User: The target is a PadR family transcriptional regulator from Erysipelothrix, possibly just one domain of it.

Target sequence: MTETMIYVLMALQHRDMFGKEIVDWVAEKTNRRVVLGPGTLYTILAKFESDGYIYETNREGRARTYTMTTRGTSALHNAIDNYKQIILDAQEVLKEN

Starting antibody Fv: VH: QVHLVQSGAEVKKPGASVKVSCKASGYTFTKYDIHWVRQAPGQRLEWMGWISYDGLLRRYSQKFQDRVTITRDTSASTAYMELSSLRSEDTAVYYCALEITGDTDLKYSIWGQGTMVTVSS VL: DIVMTQSPDSLAVSLGERATINCKSSQNLLFKQDQKNILAWYQQKPGQPPKLLFYWASTRASGVPDRFSGSGSGTDFTLTISSLQAEDVAVYYCHQYFAASGTFGGGTKVEIK

Predicted structure:
Amino acid sequence: MTETMIYVLMALQHRDMFGKEIVDWVAEKTNRRVVLGPGTLYTILAKFESDGYIYETNREGRARTYTMTTRGTSALHNAIDNYKQIILDAQEVLKEN
Amino acid sequence: QVHLVQSGAEVKKPGASVKVSCKASGYTFTKYDIHWVRQAPGQRLEWMGWISYDGLLRRYSQKFQDRVTITRDTSASTAYMELSSLRSEDTAVYYCALEITGDTDLKYSIWGQGTMVTVSS
Amino acid sequence: DIVMTQSPDSLAVSLGERATINCKSSQNLLFKQDQKNILAWYQQKPGQPPKLLFYWASTRASGVPDRFSGSGSGTDFTLTISSLQAEDVAVYYCHQYFAASGTFGGGTKVEIK
Repeated sequence: MTETMIYVLMALQHRDMFGKEIVDWVAEKTNRRVVLGPGTLYTILAKFESDGYIYETNREGRARTYTMTTRGTSALHNAIDNYKQIILDAQEVLKEN
Repeated sequence: QVHLVQSGAEVKKPGASVKVSCKASGYTFTKYDIHWVRQAPGQRLEWMGWISYDGLLRRYSQKFQDRVTITRDTSASTAYMELSSLRSEDTAVYYCALEITGDTDLKYSIWGQGTMVTVSS
Repeated sequence: DIVMTQSPDSLAVSLGERATINCKSSQNLLFKQDQKNILAWYQQKPGQPPKLLFYWASTRASGVPDRFSGSGSGTDFTLTISSLQAEDVAVYYCHQYFAASGTFGGGTKVEIK
């Protein structure tokens, strides 16, 4: 799971959102280090729907709101755990030798 | 076997806050998440929120998001649910329930005994 | 939120007779990836916390008598007690945990006729 994909799941962990809200939240959260284009966003959302991590709800007709599943929450937690382990491993390498 | 033991009954006035504790006893290698569910008299069970085993992730029901705070103290094997700005309709039994982390096979297989919170003027 | 609707609200059944409880969700609860319905059933007796009966709609939890069965898929689910016993008098709840914010049905009270 890429960094950008993780931030999309973080946005949906925070709350249900439609596409523009996800883009805005991620940009603000990362101080614009991560900026999602429409094509990239749709590709990520389609993959997450295919994997069963999110599903689409219809709140305002045109705006498609996305909602996290329990499997999406687990995927996010596992991804964060993987980064935590990488940081711990890097600290050992950088401390040695 | 894990057991969940909750703090005792509470009586509160409108506008106050309540903090209910849920202590896990018994040993397991299995990581577990804690959910909070309430039940007003004669009403359905109502999910309030959840906290992961390490406290990293939390999610609150939209209904309670502005008033609920769920925390945990891993050194004490204890989770807490705090509900602020209490109203009479918050009178309910508050349950904690355990979910084994990373496994969605069993939802809420272990429940605390419940904590009655009464909100009256 | 996924709305869970149970029917009937209450049910009176003679001892040894079949009790049938229905649960409908406003959304499909099936994960296509492994064909699991993310729905649970709970039994709750007065003054007690809920007790898990089934998960994945039809998988029996440990210690649940054989007279209980769970069935259904997608949006329509059923809990059946094939031969009602006195100790089965309780309120029964369905619960979806498909969404990260789970929701419960309104409950079905089962009584002896």

Where does the antibody sit?

Advisor: VH meets a helical surface including the target's Gln13, Thr73, His77, Ile80, Asp81 and Lys84. VL covers the target's Ser50 to Gly52, Tyr55, and Met68 to Arg71. All structures and binding changes here are computed, from a model's assessment of each interface, rather than measured. Antibody residues carry VH or VL and are numbered sequentially along each chain; unlabelled residues are the target's.

User: What happens with serine in place of VH Asp54 and phenylalanine in place of VH Arg59?

Advisor: The pair is predicted to be neutral, so the starting design stays. Serine gives up a hydrogen bond to His77 and a salt bridge with Lys84, but removes a negative charge beside Asp81. Phenylalanine rests against Gln13 instead of hydrogen bonding to the Leu12 and Gln13 backbone. Gains and losses may cancel.

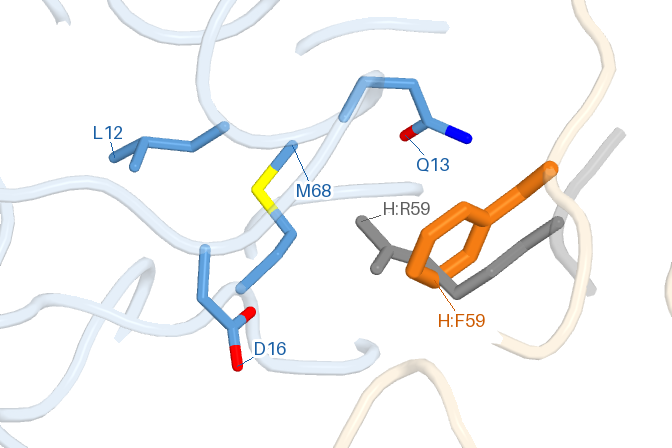
Phenylalanine in place of VH Arg59 near Leu12 and Gln13, with the old side chain gray, the new one orange and target residues blue. Only one of the repeated predictions is pictured each time, with dashes for its possible hydrogen bonds; the discussion ignores those that don't recur across predictions.

User: And serine in place of VH Leu56, with histidine in place of VH Arg59?

Advisor: Predicted binding is weaker. Leucine lies against Ile80, whereas serine only grazes Lys84. Histidine keeps the backbone hydrogen bond to Gln13 but loses the one to Leu12, perhaps through its shorter reach.

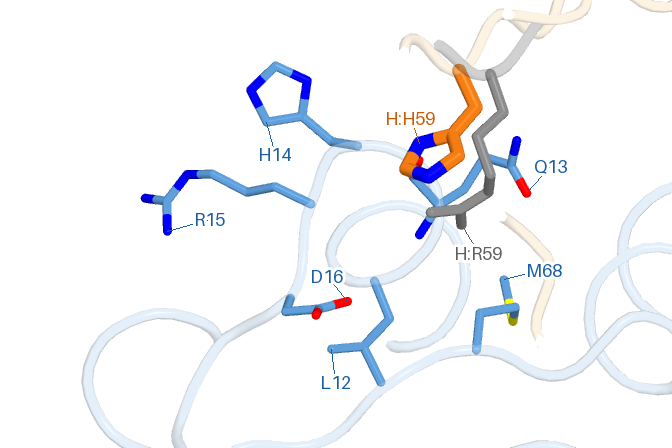
Histidine in place of VH Arg59, near Leu12, Gln13 and Asp16.

User: What about threonine in place of VH Arg58 and lysine in place of VL Gln33?

Advisor: This mutant is predicted to be deleterious. Threonine preserves the bond to Gln13, which uses the antibody's backbone. Lysine loses glutamine's hydrogen bond to the Ser50 backbone and hardly reaches Asp51, so its charge finds no partner. VH Asp54 also loses its bond to His77.

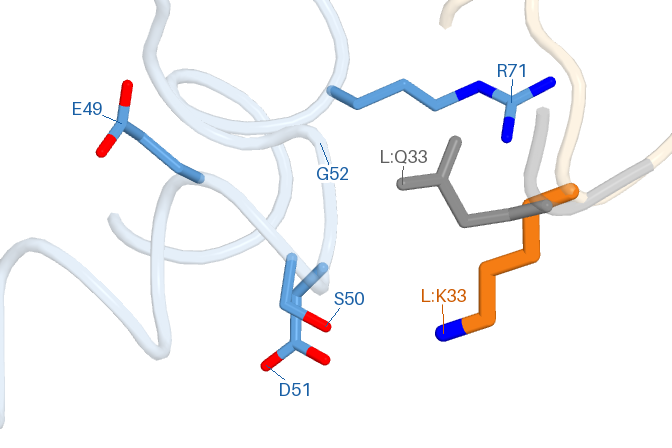
Lysine in place of VL Gln33, near Ser50 and Asp51.

User: Suppose aspartate goes in place of VH Leu57 and methionine in place of VL Phe98?

Advisor: Predicted binding is much weaker, and the model cannot place the antibody reliably. The leucine normally touches His77. The phenylalanine, in CDR-L3, lies against Tyr55 and Thr69 while its backbone bonds to that of Thr70. Losing either nonpolar contact could be responsible.

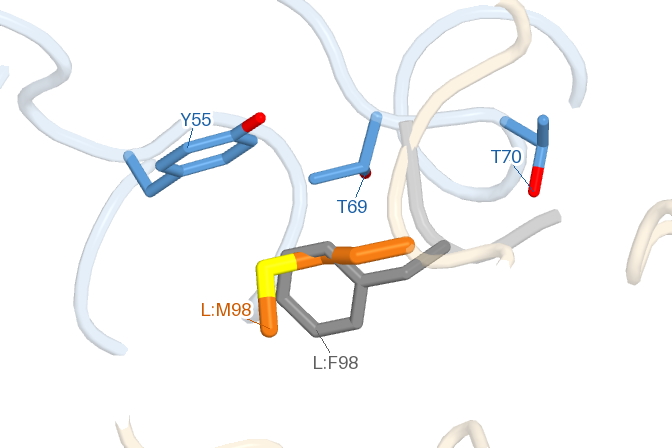
Methionine in place of VL Phe98, with Tyr55, Thr69 and Thr70.

User: How about glutamate in place of VH Asp105 and asparagine in place of VL Thr59?

Advisor: These replacements are predicted to be beneficial, making this the best design so far. Neither position, in CDR-H3 and CDR-L2 respectively, touches the target consistently before or after. VL Tyr97 newly leans on Thr70, but the contacts offer little explanation.

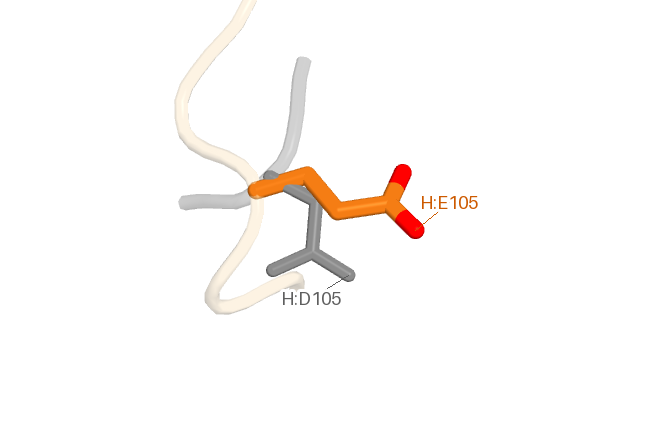
Glutamate in place of VH Asp105, with no target residue close enough to draw.

User: Building on that, tyrosine in place of VL Ile38 and valine in place of VL Ala100?

Advisor: Predicted binding is weaker than for the best design so far. Tyrosine reaches Thr70, where isoleucine only brushes Arg71. Valine meets Thr73 but loses alanine's contact and backbone hydrogen bond with Met68, and VL Ala99 leaves Tyr55. Extra bulk may push CDR-L3 away from the target's strands.

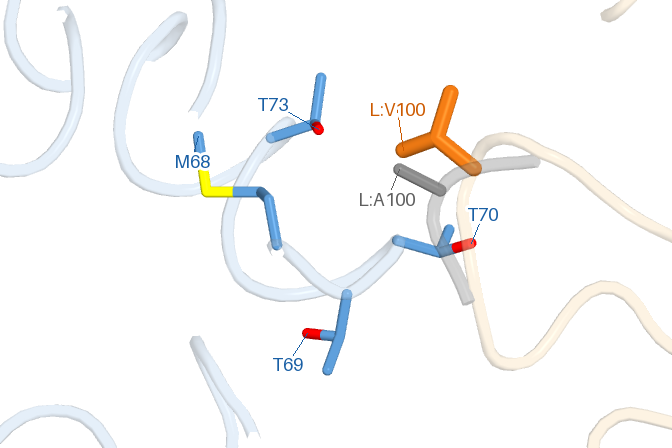
Valine in place of VL Ala100, near Met68, Thr70 and Thr73.

User: What about tryptophan in place of both VL Asp34 and VL Phe98?

Advisor: The mutant is predicted to be strongly deleterious, with no dependable binding position. Tryptophan cannot reproduce aspartate's salt bridge with Arg71, and it may be too large for phenylalanine's spot against Tyr55 and Thr69.

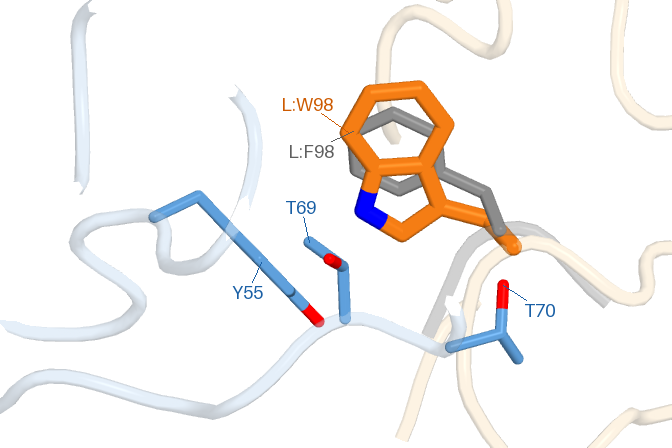
Tryptophan in place of VL Phe98, laid onto the earlier design's pose beside Tyr55, Thr69 and Thr70.

User: And isoleucine in place of VH Leu56, with aspartate in place of VL Phe98?

Advisor: Predicted binding is far weaker, and the docking is uncertain. Isoleucine retains the hydrocarbon character that meets Ile80. Aspartate looks the likelier cause, since it puts a charge where a ring lies against Tyr55.

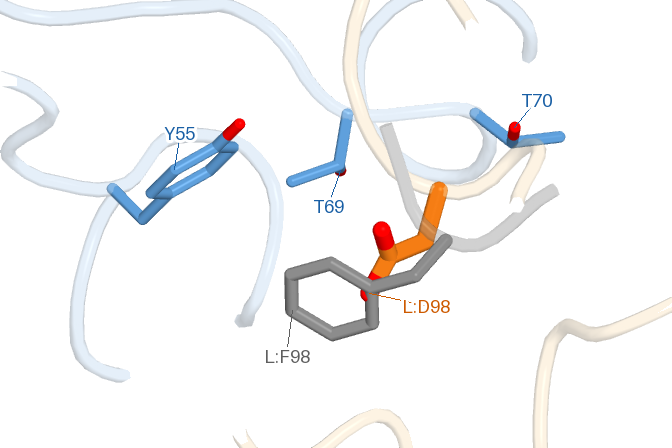
Aspartate in place of VL Phe98, with Tyr55, Thr69 and Thr70.

User: What of phenylalanine in place of VH Leu57 and asparagine in place of VL Asp34?

Advisor: Together they are predicted to be strongly deleterious. Phenylalanine adds Leu76 and Ile80 to leucine's contacts with Gln13 and His77, but may crowd its neighbours: VH Tyr53 and VH Asp54 lose His77, and VH Leu56 loses Ile80. Uncharged asparagine also forfeits the Arg71 salt bridge.

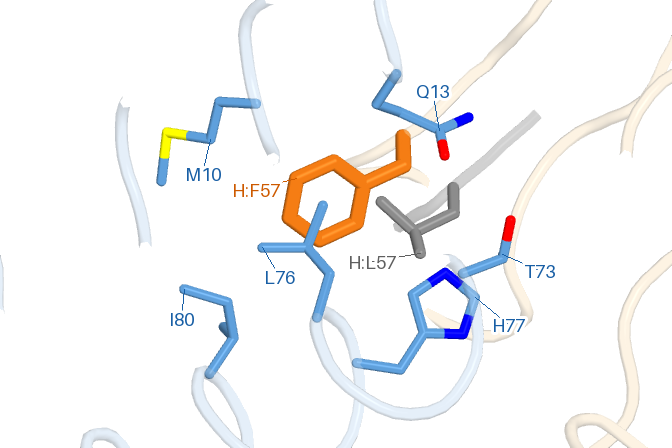
Phenylalanine in place of VH Leu57, among Gln13, Leu76, His77 and Ile80.

User: How does serine in place of VH Tyr53 fare, with glutamine in place of VL Phe98?

Advisor: Predicted binding is much weaker, and no trustworthy complex emerges. The tyrosine rests on His77 and hydrogen bonds to Asp81, a span serine probably cannot cover. Glutamine removes the ring facing Tyr55, so both chains give up an aromatic contact.

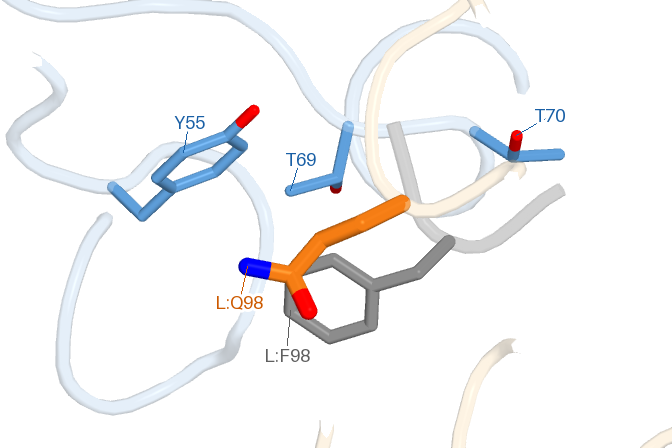
Glutamine in place of VL Phe98, with Tyr55, Thr69 and Thr70.

User: Lysine in place of VH Ser52 and tryptophan in place of VL Phe31?

Advisor: The combination is predicted to be deleterious. Lysine presses on His77, which serine only skims, and tryptophan keeps phenylalanine's contacts with Gly52, Thr69 and Arg71. However, VH Tyr53 loses its bond to Asp81 and VL Gln33 leaves Asp51, suggesting the larger side chains disturb their neighbours.

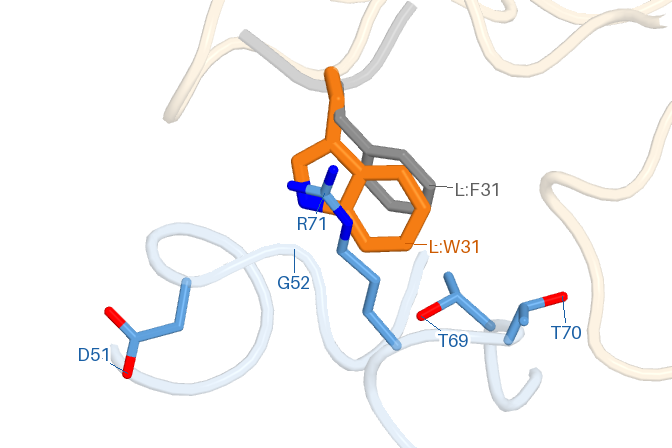
Tryptophan in place of VL Phe31, near Gly52, Thr69 and Arg71.

User: What about asparagine in place of VH Trp50, with glutamine in place of VL Phe98?

Advisor: Predicted binding is far weaker, with the antibody's placement unresolved. Small polar amides probably cannot supply the broad surfaces that tryptophan offers Thr73 and phenylalanine offers Tyr55 and Thr69. Both glutamine mutants fare badly, though each carries another replacement.

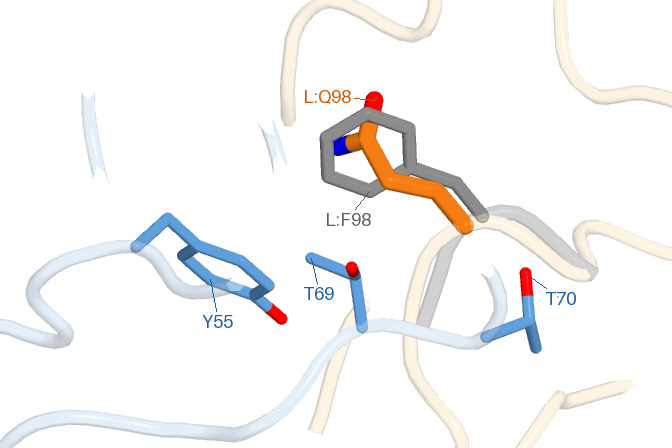
Glutamine in place of VL Phe98, shown beside Tyr55, Thr69 and Thr70.

User: And leucine in place of VH Tyr53, with lysine in place of VH Arg59?

Advisor: This pair is predicted to be deleterious. Lysine keeps arginine's hydrogen bond to the Leu12 backbone. Leucine, lacking both ring and hydroxyl, holds neither His77 nor Asp81, making it the likelier cause. A new salt bridge from VH Lys31 to Asp81 apparently does not compensate.

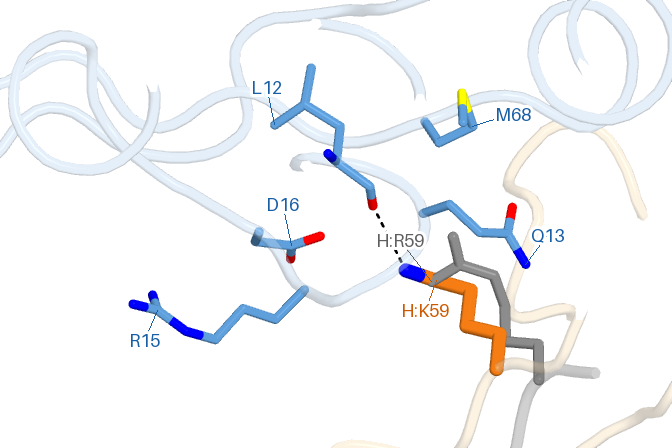
Lysine in place of VH Arg59, near Leu12, Gln13 and Asp16.

User: What happens with methionine in place of VH Glu99 and isoleucine in place of VH Leu106?

Advisor: Predicted binding is stronger, and this becomes the best design so far. Neither new side chain holds the target, and leucine's contact with Thr70 disappears. Yet the backbone of VH Gly102 now bonds to Arg71, while VH Asp103 touches Arg71 and bonds to Ser74. The replacements may reshape CDR-H3, bringing its middle toward the target.

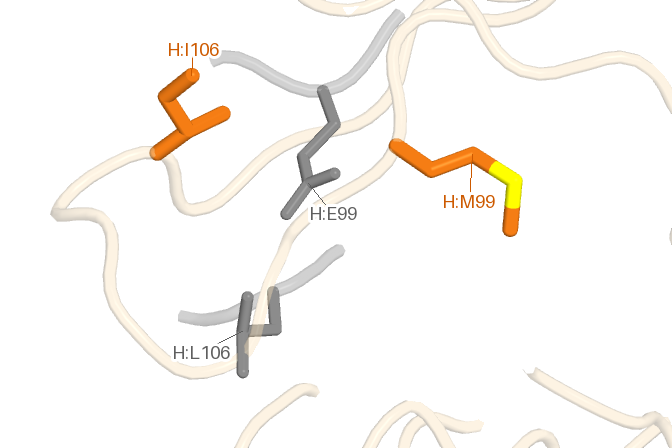
Isoleucine in place of VH Leu106 and methionine in place of VH Glu99, with the old binder laid onto the new pose and no target residue close enough to draw.

User: From there, histidine in place of VH Gly102 and serine in place of VL Phe98?

Advisor: The mutant is predicted to be strongly deleterious. Histidine loses glycine's backbone bond to Arg71, though VH Asp103 gains a salt bridge there. Serine keeps the backbone pairing with Thr70 but loses Tyr55 and Thr69, and VL Ala100 no longer nestles against Met68. That pairing alone seems insufficient.

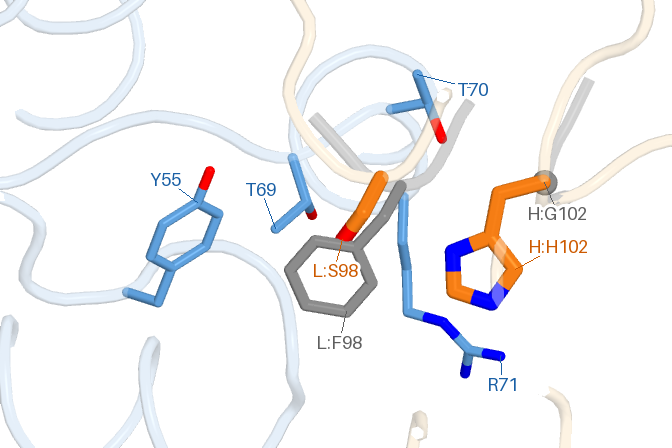
Serine in place of VL Phe98 and histidine in place of VH Gly102, near Tyr55, Thr69, Thr70 and Arg71.

User: How about proline in place of VL Lys32 and glycine in place of VL Ile38?

Advisor: They are predicted to be beneficial, and the mutant takes over as the best design so far. Proline settles against Gly52, where lysine makes no lasting contact, and may stiffen CDR-L1. Glycine gives up only a faint touch on Arg71. Predicted binding improves even though hydrogen bonds to Ser50, Ser74 and the Gln13 backbone disappear.

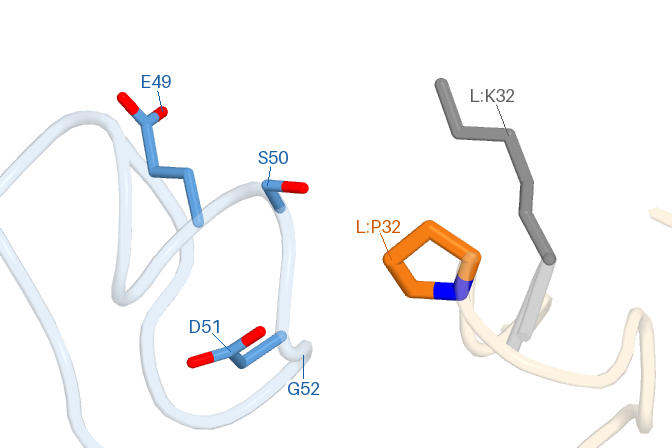
Proline in place of VL Lys32, near Asp51 and Gly52.

User: And glutamate in place of VH Leu56, with leucine in place of VL Ala99?

Advisor: Predicted binding is much weaker. Glutamate trades the nonpolar contact with Ile80 for a salt bridge with Lys84, while leucine keeps Tyr55 and adds Thr67. The contacts do not explain so large a drop, though extra charge near Asp81 or bulk in CDR-L3 could contribute.

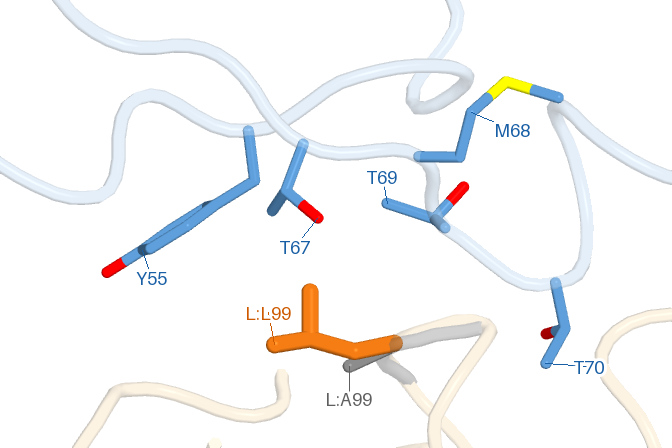
Leucine in place of VL Ala99, near Tyr55 and Thr67.

User: Which design comes out best overall?

Advisor: It is the one combining VH Met99, VH Glu105, VH Ile106, VL Pro32, VL Gly38 and VL Asn59. Its predicted binding is far stronger than the starting design's, and its interface is modelled with confidence.

Final sequence: VH: QVHLVQSGAEVKKPGASVKVSCKASGYTFTKYDIHWVRQAPGQRLEWMGWISYDGLLRRYSQKFQDRVTITRDTSASTAYMELSSLRSEDTAVYYCALMITGDTEIKYSIWGQGTMVTVSS VL: DIVMTQSPDSLAVSLGERATINCKSSQNLLFPQDQKNGLAWYQQKPGQPPKLLFYWASNRASGVPDRFSGSGSGTDFTLTISSLQAEDVAVYYCHQYFAASGTFGGGTKVEIK

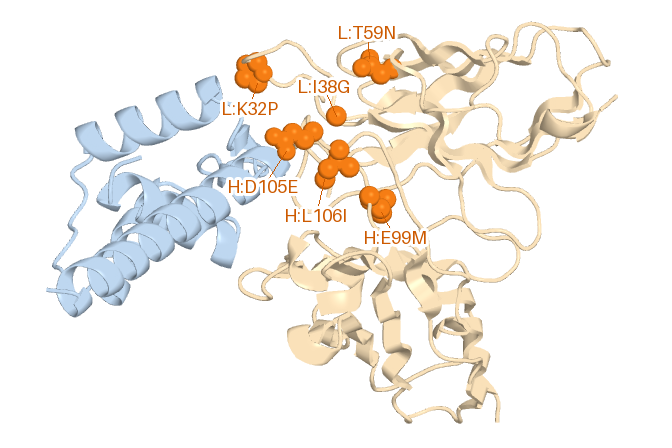
The whole final complex, with the target pale blue, the antibody pale orange and side chains differing from the start as orange spheres.

User: So what does this target want from a binder?

Advisor: Replacements come in pairs, so individual roles remain inferences. The predictions favor phenylalanine at VL 98 against Tyr55 and Thr69; every mutant replacing it fares far worse. They favor small alanines at VL 99 and 100, with CDR-L3 backbone bonds to Met68 and Thr70. Around Arg71, they favor the negative charge of VL Asp34, the ring of VL Phe31 and the unobstructed backbone of VH Gly102, with VL Pro32 nearby against Gly52.

On the helices, they favor aromatic VH Trp50 at Thr73, VH Tyr53 spanning His77 and Asp81, and medium-sized nonpolar residues at VH 56 and 57 against Ile80 and His77. VH 54 and 59 appear more tolerant.

The predicted gains come from loop positions with little direct contact, while the central contacts stay intact. The changes to avoid are removing those aromatic rings, putting charges on the nonpolar contacts, neutralizing VL Asp34 and enlarging side chains that already fit closely.